Q: The target is a class GN sortase from Pseudoalteromonas, possibly just one domain of it, and the binder is a 91-residue minibinder.

Target sequence: MGKQRGRYALYGVFALGLLLFTQGGYVQAKAWLAQHLIERAWQQSLIRQGTAVAPWYYADTHVVAKLSVPDLALERYVLAGASGRNLAFGPAHALASSPLGSDGSSVIAAHNDTHFAFLRHVQVGDILVLSLADGRQLSYRIEQKQVVHQEQTAAASAPGLHLVTCYPFNSPASGTDLRLLVSASLISSSSKSTTIA

Starting binder: SSELAKKFAKALMAMIKQGMSPEDIAKEMKKMFKEAAKDGLSNKDQMEIMKELKKVLKEYMKEQGGGEDSEEAVEKMTKALTVAMVMAALD

A model of the two together, with the target as the first chain:
Amino acid sequence: MGKQRGRYALYGVFALGLLLFTQGGYVQAKAWLAQHLIERAWQQSLIRQGTAVAPWYYADTHVVAKLSVPDLALERYVLAGASGRNLAFGPAHALASSPLGSDGSSVIAAHNDTHFAFLRHVQVGDILVLSLADGRQLSYRIEQKQVVHQEQTAAASAPGLHLVTCYPFNSPASGTDLRLLVSASLISSSSKSTTIA
Amino acid sequence: SSELAKKFAKALMAMIKQGMSPEDIAKEMKKMFKEAAKDGLSNKDQMEIMKELKKVLKEYMKEQGGGEDSEEAVEKMTKALTVAMVMAALD
Repeated sequence: MGKQRGRYALYGVFALGLLLFTQGGYVQAKAWLAQHLIERAWQQSLIRQGTAVAPWYYADTHVVAKLSVPDLALERYVLAGASGRNLAFGPAHALASSPLGSDGSSVIAAHNDTHFAFLRHVQVGDILVLSLADGRQLSYRIEQKQVVHQEQTAAASAPGLHLVTCYPFNSPASGTDLRLLVSASLISSSSKSTTIA
Repeated sequence: SSELAKKFAKALMAMIKQGMSPEDIAKEMKKMFKEAAKDGLSNKDQMEIMKELKKVLKEYMKEQGGGEDSEEAVEKMTKALTVAMVMAALD
């Protein structure tokens, strides 16, 4: 009686442990797959000369740019639309702001514990490179790095590129009132030529 | 949804009629974005909301005669509402 009951309890603990382990592995595999599909959608958009390519068939987004930070040797794929769902997968362009690569004020948002954690380390004078699917490559210089209250909505009004994330970076509390705003101005633009043989 | 976007547009029009400052309007709209975001705001919802808000702002500019000072005020409000939506999305 007790030996058989102990054996079933051991199987139950093992099954629960296996379930919990596979849940963590599932989340990591899902995140890895999402980044792979996003990268593939970016490559397809380049091949199609900037045509929007959804990373999966039911996605309400596409990759609009690749953001590179040469001094930190990192890259991030920027999604169309700063929804909560998109922010889970990457930096996102606020569609109500000016289009990326235009003369206006363009805003990219991301969470500070994942995709925009690197903003902690950038400095005024650092270079941001924005690669567009149409072949343009835009270099921006960081002009200002400031902590603003979330109600200071006018801080991102100047022409250029604005990156925004939550602040402080190591807060255990969610829903802080502060944001880190990194503002950069365009310093050069180049494009790859389409060659007709 | 269309109904949510119309609710936001109606609220914006009411605030404009009350003579609220652009900063106070953006603050109140951010509160509305945060409340709506509790149930999840999709890209489609956000785009529909901004589309309807831009309609209200454009009609307001038309009624004010479309002078440079009116156009600058509307542009300033559009930028403020855009940033308010972004700030709410980061919550």

Where do they meet?

A: The site spans target strands carrying V107, A109, V164 and R179, along with loops around A82, A96 and Q150 to S157. Every structure and outcome here is a computed prediction, with nothing measured at the bench. Each design is built from the best so far, called the reference, and compared with it.

Q: What does A26R, in binder helix 2, do?

A: Predicted binding is about the same, so the start remains the reference. Alanine and arginine both only graze target T153, suggesting that the longer, charged side chain finds no useful partner. Elsewhere, binder V83 gains contact with target A156, while binder K79 loses its hold on target S157.

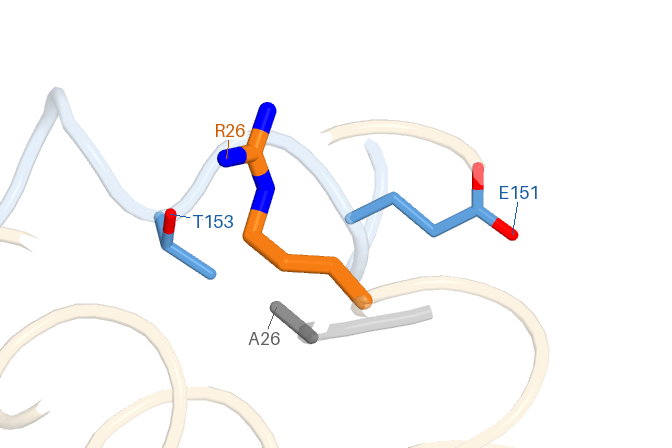
A26R beside target E151 and T153, with the old side chain gray, the new one orange and target residues blue. Throughout, dashed lines are the polar contacts of just the one model drawn; some don't hold up in repeat predictions, and the text doesn't count them.

Q: And M87I, in helix 4?

A: It is a poorer predicted binder and is dropped. Binder M87 lies against target Q150, V164 and R179, and its backbone hydrogen-bonds to R179. With isoleucine, the binder cannot be placed reliably. Both residues are hydrophobic, so shape may matter: isoleucine branches near the backbone and lacks methionine's flexible reach.

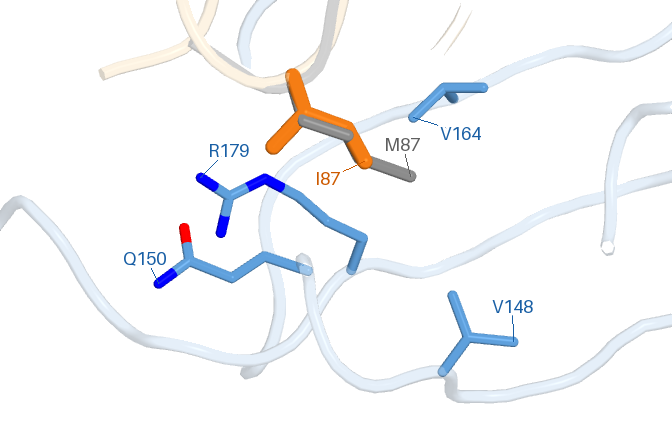
M87I among target V148, Q150, V164 and R179.

Q: What about L90K with D91A, at the binder's C-terminus?

A: This design scores far below the reference. Binder L90 nestles against target A109, A110, V164 and T165, and binder D91 forms a salt bridge with target R179. The variant's placement is uncertain. Burying a lysine charge and removing the salt bridge could both be costly, but their effects aren't separated here.

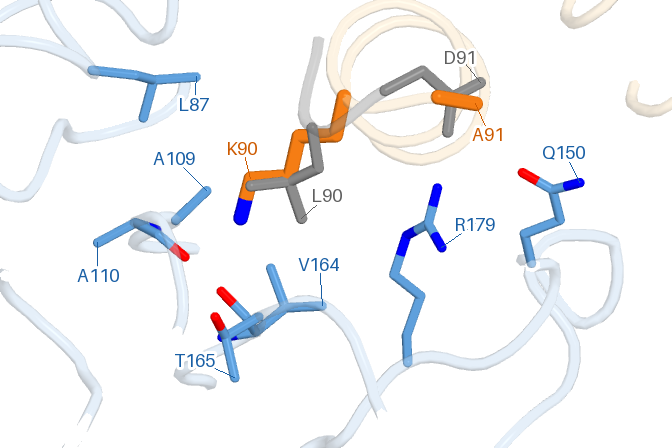
L90K and D91A, overlaid on the reference pose, near target A109, V164 and R179.

Q: How does V86F, in helix 4, fare?

A: Predicted binding is much weaker, so valine stays. Binder V86 rests against target V107, whereas the phenylalanine design has no dependable binding position. The space over this strand may suit a small hydrophobic group and be too tight for a ring.

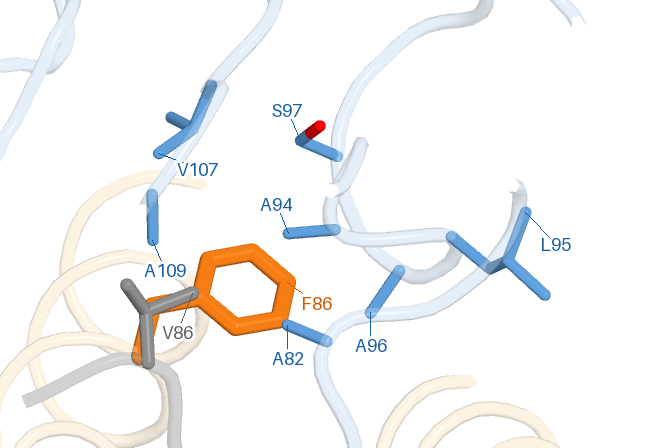
V86F near target A94, V107 and A109.

Q: Suppose A26L in helix 2 is paired with Q46K in helix 3?

A: The pair underperforms badly in silico and is set aside. In the reference, binder A26 skims target T153, and binder Q46 hydrogen-bonds to the backbone of target A82. The new contacts are too uncertain to read. Since position 26 tolerates arginine, losing the glutamine's bond is a plausible cause, though leucine may contribute.

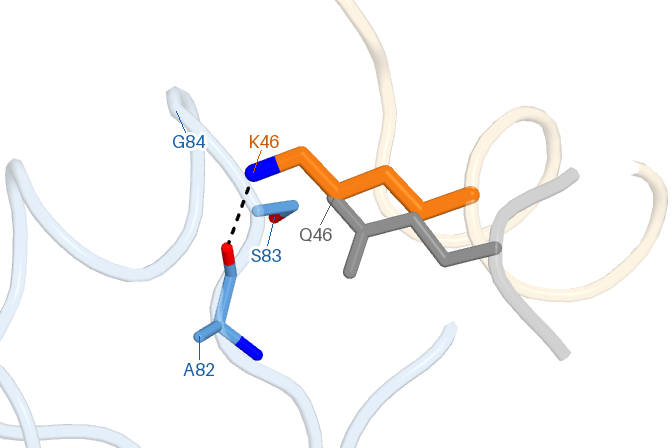
Q46K beside target A82, S83 and G84.

Q: What happens with A80M, in helix 4?

A: It is expected to be a much stronger binder and becomes the reference. Alanine hardly reaches target T153, while methionine settles against both T153 and A154. The longer nonpolar side chain probably fills space left open beside this loop.

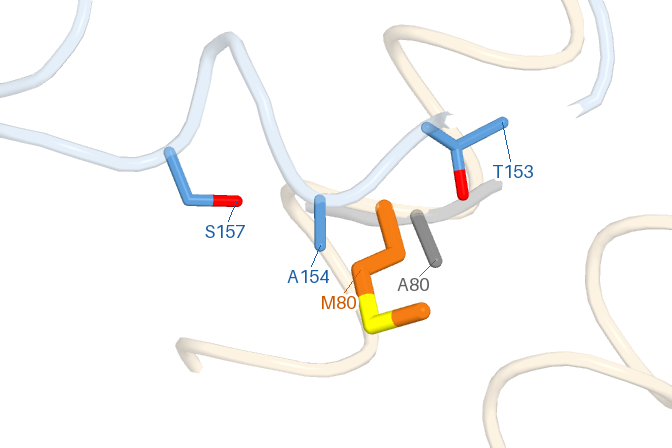
A80M beside target T153, A154 and S157.

Q: And K27Y, in helix 2?

A: That makes a far poorer predicted binder, so lysine is kept. In the current reference, binder K27 lies along target E151 and forms a salt bridge with it. Tyrosine still touches E151 but has no positive charge, which suggests that the charge pairing is what counts.

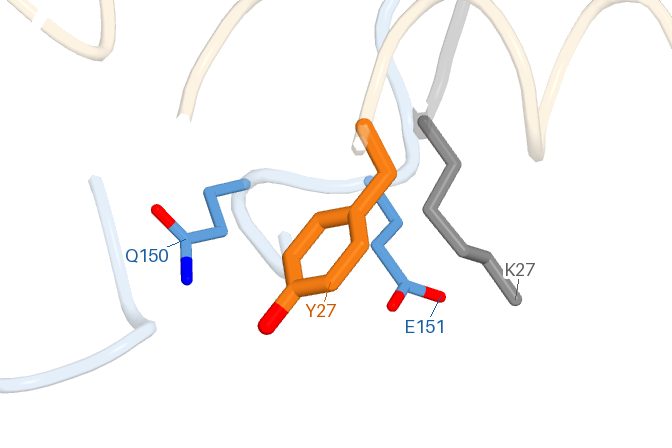
K27Y next to target Q150 and E151.

Q: What comes of A89E, in helix 4?

A: It outperforms the reference in silico and is carried forward. Alanine only brushes target A82 and L87. Glutamate reaches target S83 and hydrogen-bonds to the backbone of target G84. A backbone NH is a natural partner for a carboxylate, which may explain why a charge suits this spot.

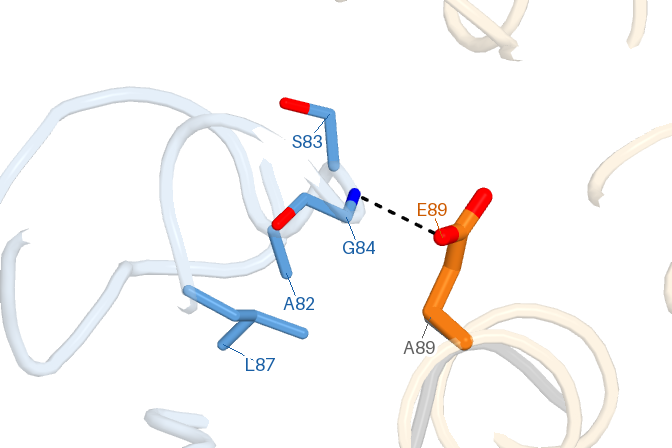
A89E with target A82, S83, G84 and L87.

Q: How about K79Q, in the same helix?

A: Predicted binding is stronger, and this design takes over as the reference. By now, binder K79 makes only glancing contact with target S105 and S157. Glutamine hydrogen-bonds to target S105 and the backbone of target A156. Its amide can both donate and accept hydrogen bonds, which seems to suit these uncharged partners.

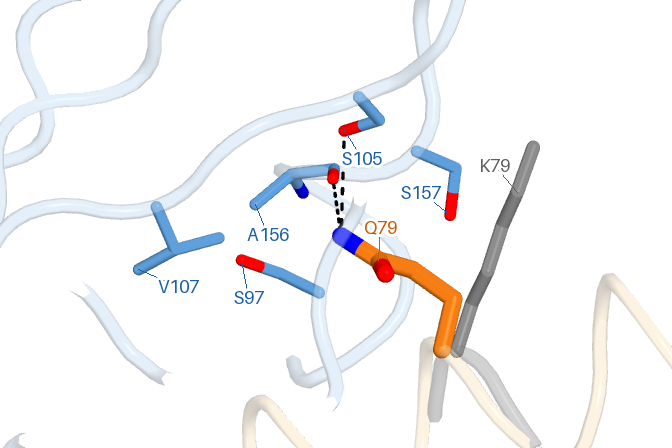
K79Q near target S105, A156 and S157.

Q: Does I16L, in helix 1, change anything?

A: It scores about level with the reference and isn't adopted. Neither residue makes consistent contact with the target, so this conservative substitution presumably leaves the interface alone.

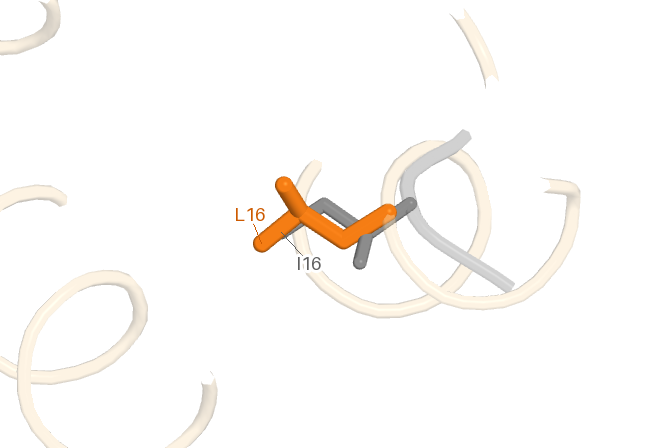
I16L, with no target residue near enough to draw.

Q: What about M87N and L90E together, in helix 4?

A: The result is expected to be a far weaker binder. In the reference, binder M87 and L90 both press against target V164 and R179, with L90 also covering target A109, A110 and T165. The variant has no trustworthy placement. Polar groups are probably costly to bury on this largely nonpolar patch, though neither substitution can be blamed alone.

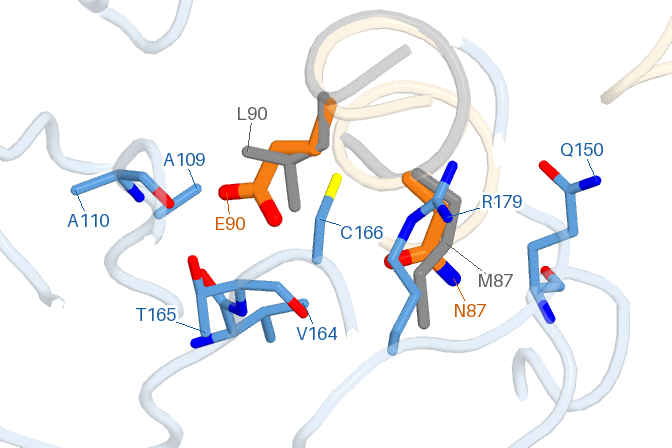
M87N and L90E, overlaid on the reference pose, near target A109, Q150, V164 and R179.

Q: And D91P, at the binder's tip?

A: Predicted binding is essentially unchanged, and aspartate stays. In this reference, binder D91 only grazes target G175 and R179, so there is no salt bridge to lose. Proline contacts target H111 and C166, and the backbones of binder P91 and L90 bond to target R179. However, binder L90 loses target A110, and binder K34 comes near the like charge of R179. These gains and losses may cancel.

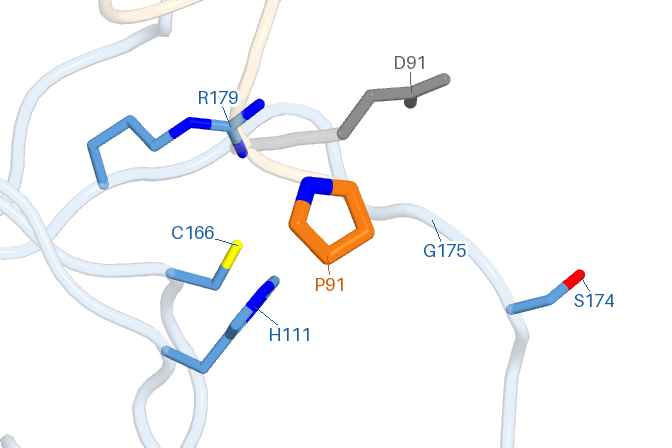
D91P near target H111, C166, G175 and R179.

Q: What does N43W do, in helix 3?

A: It is a comparable predicted binder, so the reference stands. Binder N43 hydrogen-bonds to target S83 and N86 and to the backbones of target D60 and A80. Tryptophan keeps only the D60 bond, along with the existing packing against target G81 and L95. Either the lost bonds add little or the larger ring compensates.

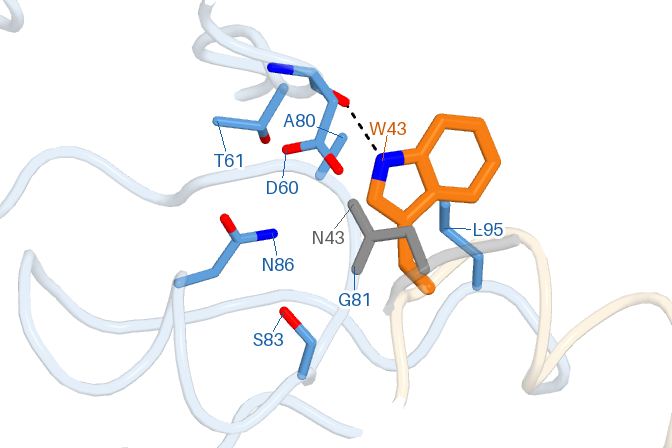
N43W among target D60, G81, S83, N86 and L95.

Q: How does K30L in helix 2 fare with N43A?

A: This design scores above the reference and replaces it. Binder K30 touches and hydrogen-bonds to target Q150; leucine instead lies against target Q150 and E151. Binder K34 now bonds to Q150, despite sitting near the positive target R179. At binder position 43, alanine gives up asparagine's hydrogen bonds and keeps only the contact with target G81. Better packing along helix 2 could explain the gain, but neither substitution is tested alone.

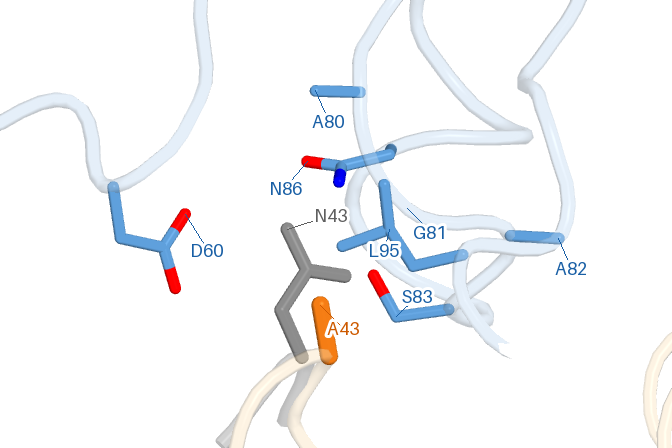
N43A near target D60, G81, S83 and N86.

Q: And L30A combined with V86E?

A: Predicted binding is far weaker, and neither is kept. Alanine at binder position 30 loses target Q150 and scarcely reaches E151. Glutamate at binder position 86 meets target A94 instead of V107. Binder K34 leaves target Q150 and R179 for a salt bridge with target D177, the backbone of binder M80 bonds to target T153, and binder E89 loses target S83. Reduced packing and a charge in nonpolar surroundings could both contribute.

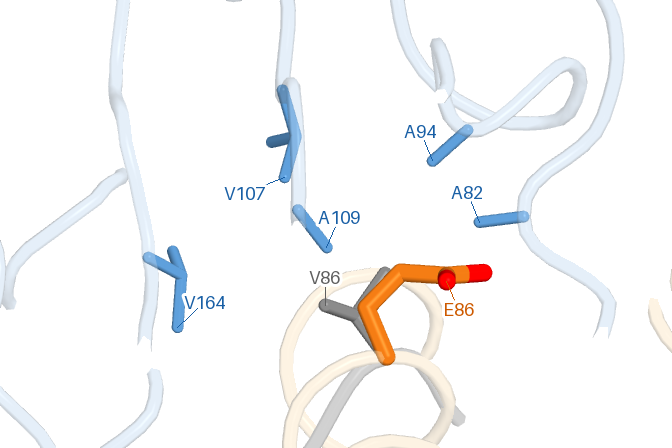
V86E among target A94, V107, A109 and V164.

Q: Which design is best overall?

A: The one carrying A80M, A89E, K79Q, K30L and N43A. It scores far above the start, and its interface is predicted with confidence.

Its sequence: SSELAKKFAKALMAMIKQGMSPEDIAKEMLKMFKEAAKDGLSAKDQMEIMKELKKVLKEYMKEQGGGEDSEEAVEKMTQMLTVAMVMAELD

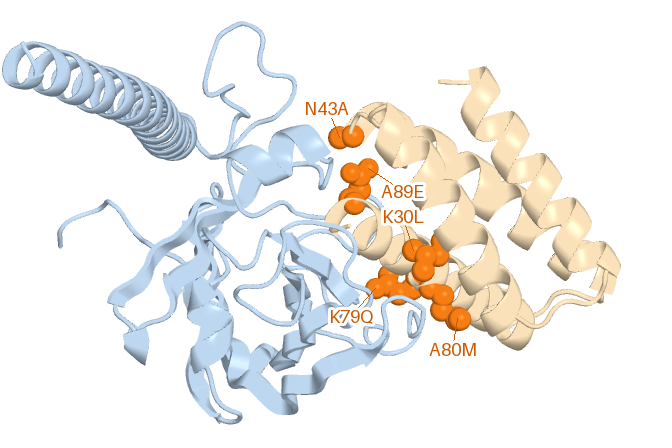
The final complex, with the target pale blue, the binder pale orange and side chains that differ from the start as orange spheres.

Q: So what does this target want from a binder?

A: The predictions favor a hydrophobic face on binder helix 4: methionine at 80 against target T153 and A154, compact valine at 86 against target V107, and flexible methionine at 87 with leucine at 90 around target V164. Hydrogen bonds flank that face, from binder Q79 to target S105 and A156, and from binder E89 to target G84.

On helix 2, they favor a positive charge at 27 for target E151. Leucine at 30 does well together with alanine at 43 on helix 3, where binder Q46 bonds to target A82 and the untested binder M47 and M50 cover target A96. Binder positions 16, 43 and 91 look tolerant.

They argue against isoleucine at 87, a bulky ring at 86 and losing the charge at 27. Polar or charged residues at 86, 87 and 90 also look worth avoiding, though that evidence comes only from paired substitutions.